# Designing a minibinder against a response regulator receiver protein

The target is a response regulator receiver protein from Cytophagales.

Target sequence: MKKVKCILLVDDDETTNIINEMLITDMDIAEHLLQARNGKEGIELLEKKFQQEQGLPDLILLDINMPVMDGFAFLEAYQQLDFPDKSAAIIVMLTTSLNPSDVERAKNAGVADYINKPLTEQSLQEILEKHVW

Starting binder: SLSRRKTQRIKRLLKEIEGKGFEEAKKILRKIVKIVESVIKNIRASARDKRFLRKLLKIVKEKIKSDDPKQQKVAVELLETIAAMFEAILDAN

Modelled complex:
């Protein structure tokens, strides 16, 4: 089975994080799984990886609605990071509903895809096949 | 089907938790866990899907033992997810 090196989950909901961790682990598709509970923690994790001379995750799964720093604020902060090739990470936003204005905003912010929650084995496989593999 | 009726019973019990005190909610959650175990045993699903559901239920059981109301809320939410997964499996059959 194909594996990616690293997936980063950015979502404030503990229940969602539990389910997604179990899903990704059970699929055995990533060597490493990183989790952040809001956009700020997500940015801090990426800065730490840069300081440790590690690359970006292959896939960032990003929730829109989060306290402290929401998904769009995360995308703005992400553009300010000092990584040499930010396009190396595929960013996919997760949402409870497909709002046309949020879809357009995400496209303008450079996300690769925009999908409904919940994340499923099929939708994760489709994301990886379409954007990463 | 019996699994569908049990799934609807899970959903009704989850709604009953709204407005209950912590200890009464805990008693209801224990009832729901027993019904969920029965549905997992009898539902027509792959061994892989049943194992995933059992792992989720194990986490629910751990959260129910906690004295933290935030952990009880996570238990409720996980059970809602399990019920939705049951409906999806039943609808696919």
């Amino acid at each position: 089975m194909k594996k990616v090196k690293c997936i980063l989950l950015v979502d404030d909901d503990e229940t969602t994080n539990i389910i997604n961790e179990m899903l990704i682990t059970d699929m055995d598709i990533a060597e490493h799984l990183l989790q952040a509970r809001n956009g700020k923690e997500g940015i801090e994790l990426l800065e730490k990886k840069f300081q440790q001379e590690q690359g970006l995750p292959d896939l960032i799964l990003l929730d829109i609605n989060m306290p402290v720093m929401d998904g769009f604020a995360f995308l703005e902060a992400y553009q300010q990071l000092d990584f040499p090739d930010k396009s190396a990470a595929i960013i996919v936003m997760l949402t409870t509903s497909l709002n046309p204005s949020d879809v357009e905003r995400a496209k303008n912010a450079g996300v690769a895809d925009y999908i409904n929650k919940p994340l499923t084995e099929q939708s994760l496989q489709e994301i990886l096949e379409k954007h990463v593999w | 089907s019996l699994s569908r009726r049990k799934t609807q019973r899970i959903k009704r019990l989850l709604k009953e938790i709204e407005g209950k005190g912590f200890e009464e909610a805990k008693k209801i959650l224990r009832k729901i866990v027993k019904i969920v175990e029965s549905v997992i045993k009898n539902i027509r699903a792959s061994a892989r899907d049943k194992r995933f559901l059992r792992k989720l239920l194990k986490i629910v059981k751990e959260k129910i033992k906690s004295d933290d109301p935030k952990q009880q809320k996570v238990a409720v939410e996980l059970l809602e997810t399990i019920a939705a997964m049951f409906e999806a499996i039943l609808d696919a059959n």

Every structure and every effect on binding described here is computed, not measured.

## 1. I59->Y/K63->I/L78->F

Binder I59 rests on target I18, K63 forms a salt bridge with target E14, and L78 lies against target T15, I18 and I19. What comes of adding two rings and removing a charge?

Predicted affinity hardly moves, so the starting design stays. F78 also reaches target M22, but Y59 only grazes I18, and binder I63 and V74 lose E14. Gains and losses may cancel.

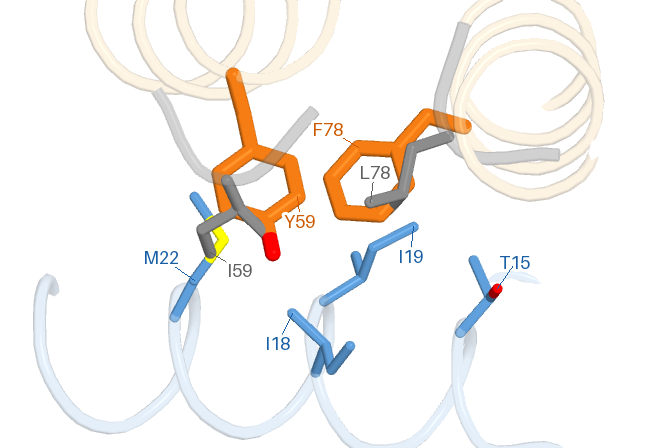
L78->F and I59->Y, with old side chains gray, new ones orange, and target T15, I18, I19 and M22 blue. Each close-up shows one of several predicted models, with close polar atoms joined by dashes; the text goes by what most predictions agree on, which may be fewer bonds.

## 2. R48->Y/K55->H/L78->E

Binder R48 pairs with target D26 and E121, K55 meets target D26 and M22, and L78 covers target T15, I18 and I19. How do tyrosine, histidine and glutamate compare?

The variant ranks far lower, with no reliable placement on the target. Lost salt bridges and a charge facing two isoleucines are both plausible causes.

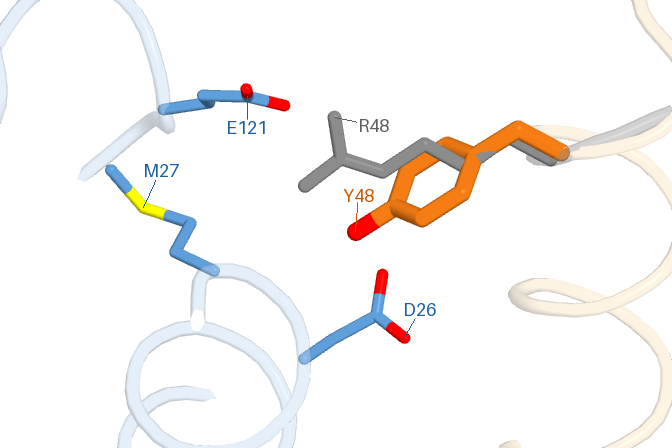
R48->Y overlaid on the earlier design's pose, with target D26, M27 and E121.

## 3. F22->L/I59->V/A88->E

Binder I59 touches target I18, while the binder's F22 and A88 have no lasting target contacts. What happens when two side chains shrink and an acid is added?

The mutations are predicted to boost binding, and all three carry forward in the best design so far. V59 still touches I18, binder L78 loses that contact, and L22 and E88 stay off the target. The contacts neither explain the gain nor single out a mutation.

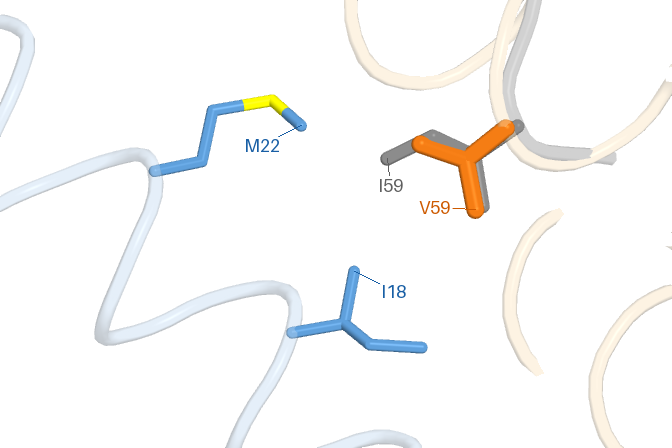
I59->V beside target I18 and M22.

## 4. L56->T

In helix 3, binder L56 sits against target M22. Can a small polar residue do the same job?

Predicted affinity falls. T56 still meets M22, but binder K55 stops packing there, and binder F52 loses target D26. Leucine's longer, nonpolar side chain probably fits the methionine better.

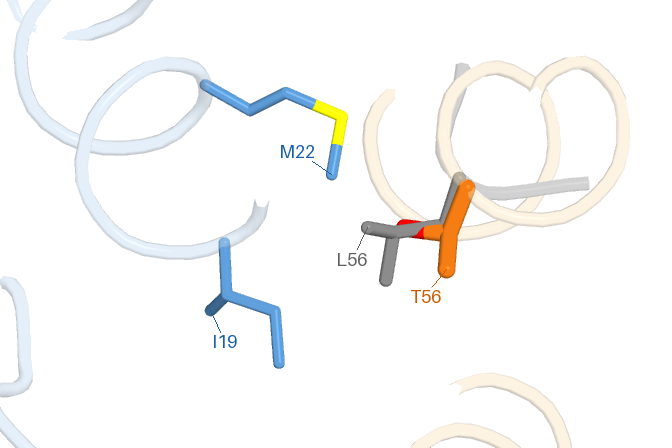
L56->T beside target I19 and M22.

## 5. L78->M

In helix 4, binder L78 now contacts target T15 and I19. Does a more flexible hydrophobic residue make a difference?

The variant ranks about level and is set aside. M78 keeps both partners, while elsewhere binder L56 gains target I19 and the contacts with target E14 disappear, among other shifts. Position 78 seems to tolerate different nonpolar shapes.

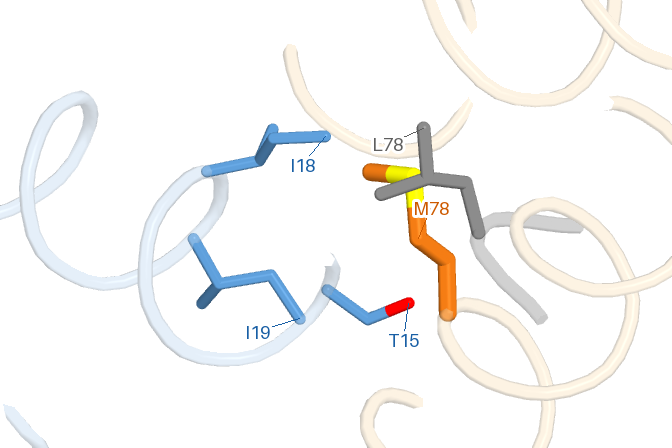
L78->M beside target T15, I18 and I19.

## 6. F52->M/L56->D/E77->K

Binder F52 spans target M22, L23 and D26, L56 shares M22, and E77 hydrogen-bonds to target T15 near D13. What follows from replacing the ring, adding an acid and reversing a charge?

Predicted affinity drops steeply, and the binder's position becomes uncertain. Aspartate may be costly to bury against M22, and lysine cannot accept a hydrogen bond from T15, but the effects cannot be separated here.

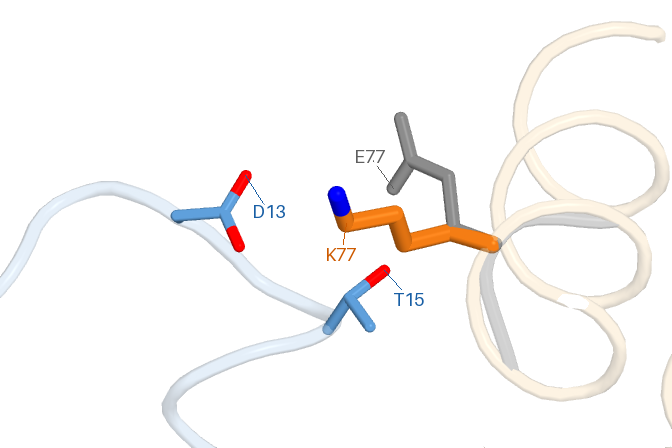
E77->K overlaid on the earlier design's pose, with target D13 and T15.

## 7. I35->V

Binder I35, in helix 2, has no regular partner on the target. Does trimming it by one carbon matter?

Predicted binding is essentially unchanged, and I35 stays. Valine makes no lasting contact either, as suits a mild change outside the interface.

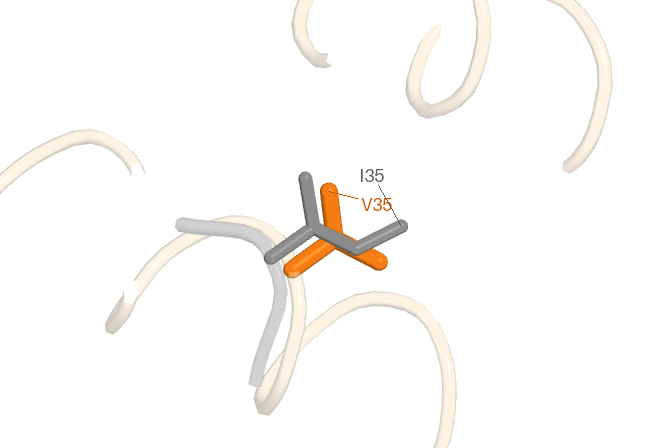
I35->V, with no target residue near enough to draw.

## 8. R48->S/L56->F/T81->I

Binder R48 bridges to target E121, L56 touches target M22, and T81 touches target I19. Is more hydrophobic bulk a fair trade for a salt bridge?

This set is predicted to diminish binding sharply. S48 has no partner, F56 covers I19 and M22, I81 keeps I19, and binder K55 slips off M22. The missing salt bridge or crowding by the larger residues could be responsible.

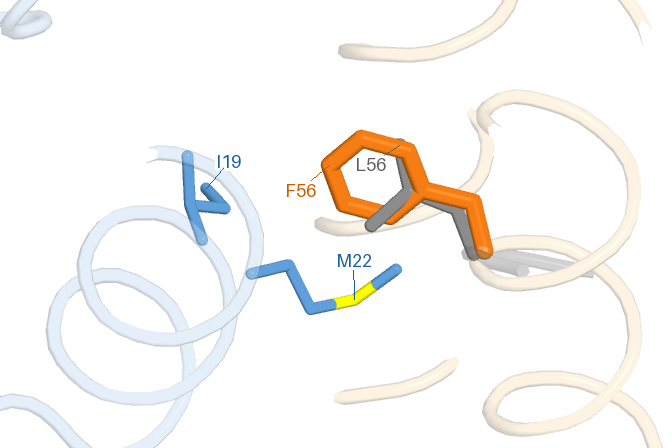
L56->F beside target I19 and M22.

## 9. A47->K/D49->Q/T81->S

Of these binder residues, only T81 consistently meets the target, at I19. What do a smaller residue there and a more positive helix 3 bring?

The ranking barely changes, and none of the mutations is kept. Q49 brushes target E121, and S81 switches to target P118. Binder A84 and M85 also reach P118, and E88 hydrogen-bonds to target T120. A wider footprint need not raise predicted affinity.

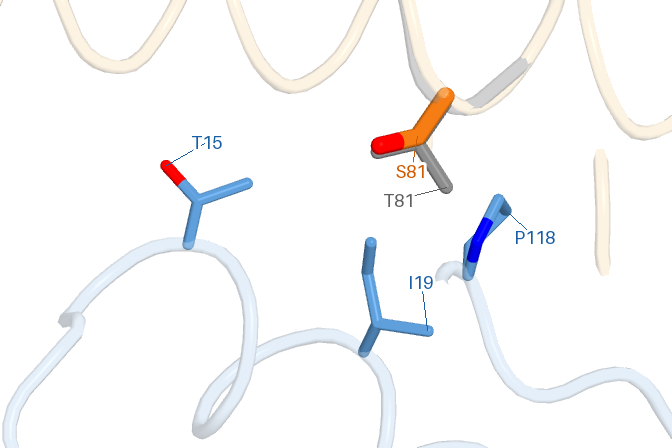
T81->S with the old binder overlaid on the new pose, beside target T15, I19 and P118.

## 10. E77->L

Binder E77 lies against target T15 and hydrogen-bonds to it, but also sits near the like charge of target D13. How does leucine fare, with neither charge nor polar group?

It ranks far lower, and no dependable bound arrangement emerges. This lone mutation suggests that glutamate's hydrogen bond is worth more than any repulsion from D13 costs.

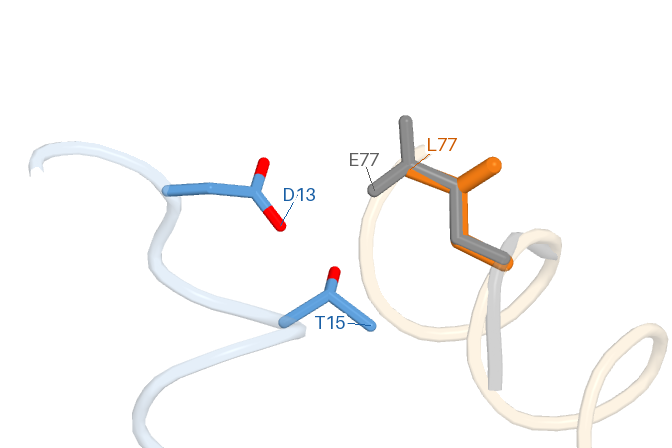
E77->L beside target D13 and T15.

## 11. F52->Y

The ring of binder F52 lies across target M22, L23 and D26. What does an added hydroxyl do?

It is predicted to diminish binding. Y52 keeps M22 and D26 but loses L23, while binder Q71 gains a hydrogen bond to target E14. Tyrosine may give up a nonpolar contact without enough in return.

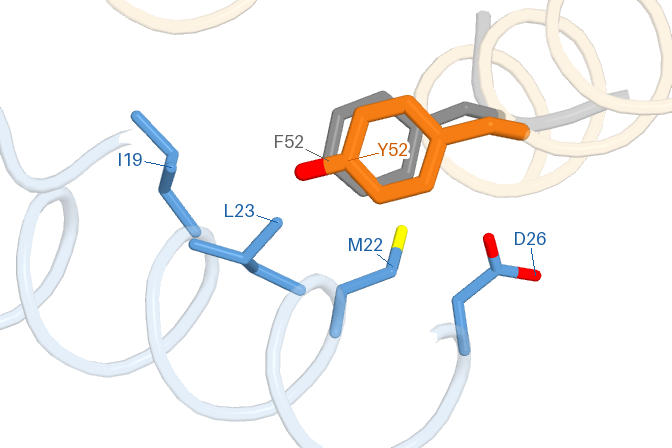
F52->Y beside target I19, M22, L23 and D26.

## 12. R48->N/F52->K/T81->V

Binder R48 pairs with target E121, F52 covers target M22, L23 and D26, and T81 meets target I19. What if the positive charge moves from 48 to 52, with valine at 81?

The variant ranks lower. N48 loses E121, and K52 only skims M22 and D26. V81 holds I19, and binder L78 regains target I18. Lysine apparently replaces neither the ring's packing nor the salt bridge.

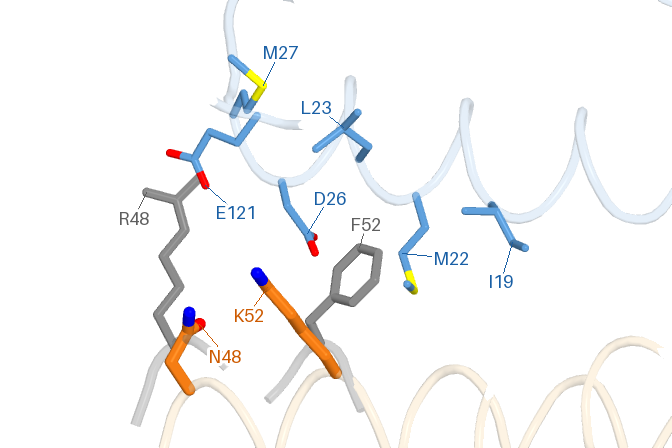
F52->K and R48->N beside target M22, L23, D26 and E121.

## 13. F52->R

Binder F52 touches target M22, L23 and D26, where nonpolar surface meets acidic surface. How does arginine do in its place?

Predicted affinity rises, making this the best design so far. R52 gives up L23 but lies along M22 and D26 and forms salt bridges with target D26 and E121. Binder L56 gains target I19, and L78 regains target I18. Arginine probably serves both surfaces, its hydrocarbon stem meeting the methionine and its broad charged tip engaging the acids.

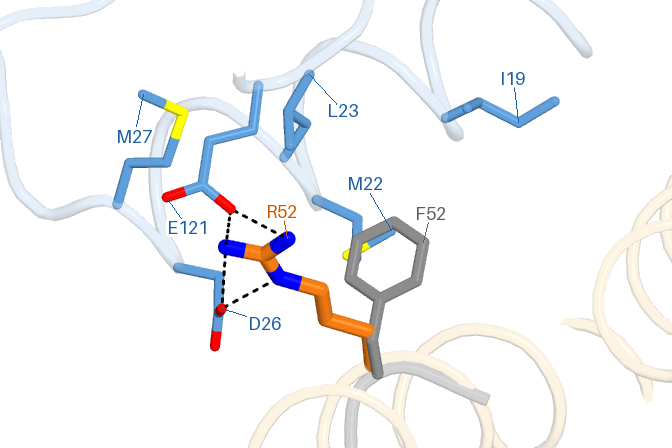
F52->R beside target M22, L23, D26 and E121.

## 14. I32->A/R52->F/A84->I

Binder R52 engages target M22, D26 and E121, while binder I32 and A84 lack stable target contacts. What if phenylalanine returns alongside a smaller residue at 32 and a larger one at 84?

The combination ranks lower. F52 recovers target L23, and binder I84 and T81 reach target P118, but L56 loses target I19. Removing arginine's salt bridges is a likely cause, though the other mutations may contribute.

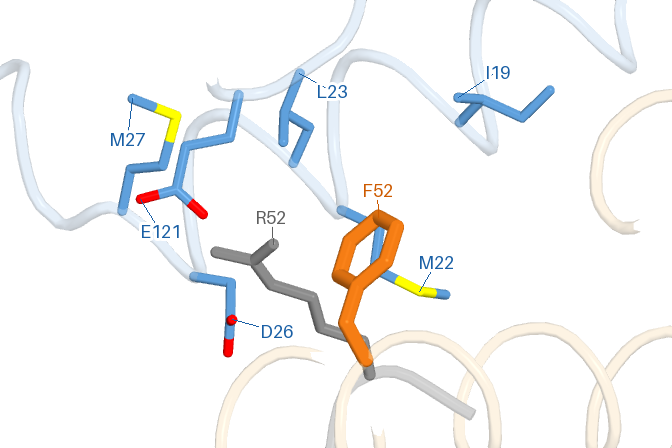
R52->F beside target M22, L23, D26 and E121.

## 15. D49->Q

Binder D49 neighbors R48 but has no persistent target contact. What is the effect of a neutral amide here?

Predicted affinity falls. Q49 also stays off the target, and binder L56 loses target I19. The contacts offer no clear reason, and since variant 9 includes this mutation and ranks level, its effect may depend on context.

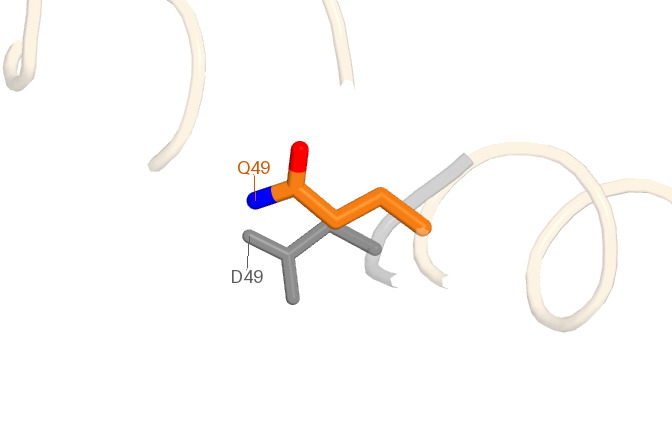
D49->Q, with no target residue near enough to draw.

## 16. Q8->R

Binder Q8 sits in helix 1, outside the interface. Does an extra positive charge there register with an acidic target?

The variant ranks much the same, so Q8 remains. R8 finds no target partner, suggesting that added charge does little without an acid within reach.

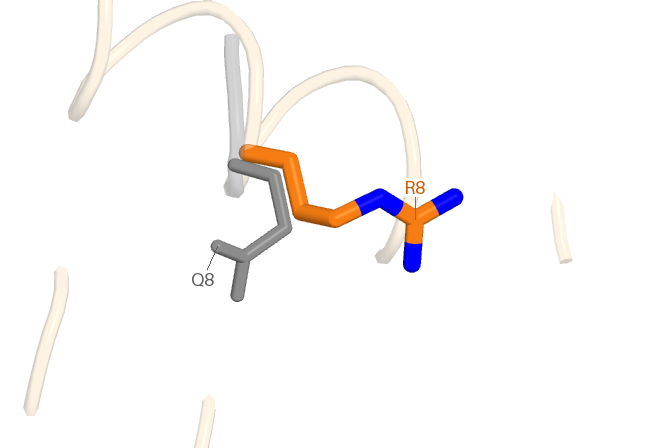
Q8->R, with no target residue close enough to show.

## 17. R52->H/E77->L/L78->Y

Binder R52 bridges to target D26 and E121, E77 hydrogen-bonds to target T15, and L78 covers target T15, I18 and I19. Can histidine, leucine and tyrosine take over?

Together they are predicted to diminish binding greatly, leaving no trustworthy model of the complex. E77->L alone has a similar effect in variant 10 and may be enough here, so the cost of the other two is unknown.

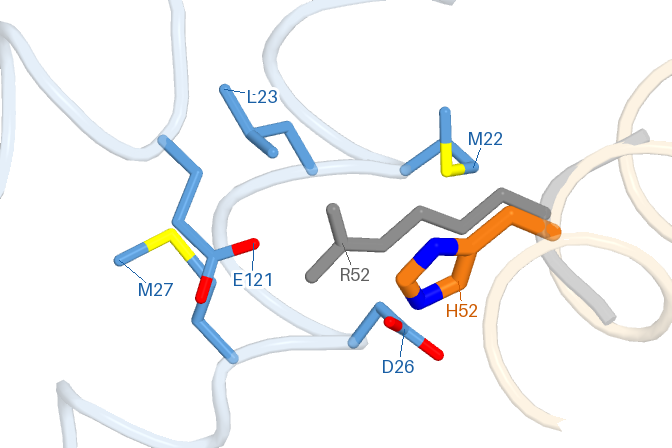
R52->H overlaid on the earlier design's pose, with target M22, L23, D26 and E121.

## The best design and what the target wants

Variant 13 is the best overall. It carries F22->L/F52->R/I59->V/A88->E, ranks higher than the start, and has a confidently predicted interface.

Final binder: SLSRRKTQRIKRLLKEIEGKGLEEAKKILRKIVKIVESVIKNIRASARDKRRLRKLLKVVKEKIKSDDPKQQKVAVELLETIAAMFEEILDAN

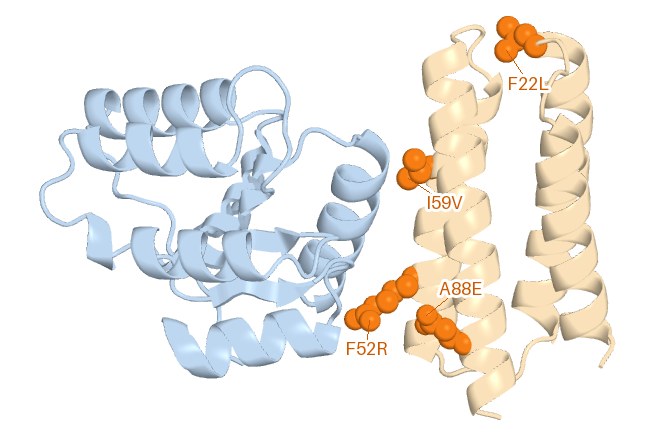
The final complex, with the target pale blue, the binder pale orange, and side chains that differ from the start as orange spheres.

The predictions favor a binder whose helices 3 and 4 cover the target's nonpolar I18, I19 and M22, here using L56, V59, L78 and T81. Leucine is the best residue tried at 56. Position 78 accepts leucine or methionine, and possibly phenylalanine.

Around that patch, they favor well-placed polar partners. Binder R48, R51, R52 and K55 face target D26 and E121, with arginine the best choice tried at 52, probably because it both packs and pairs. At the other end, binder E77 hydrogen-bonds to target T15 and is worth keeping despite nearby D13. The contacts of binder K63 and V74 with target E14 appear more dispensable.

The predictions disfavor leucine at 77, threonine at 56, tyrosine at 52 and, in the final design, glutamine at 49. Acids at 56 or 78 and the loss of R48 also look best avoided, although that evidence comes only from combined mutations.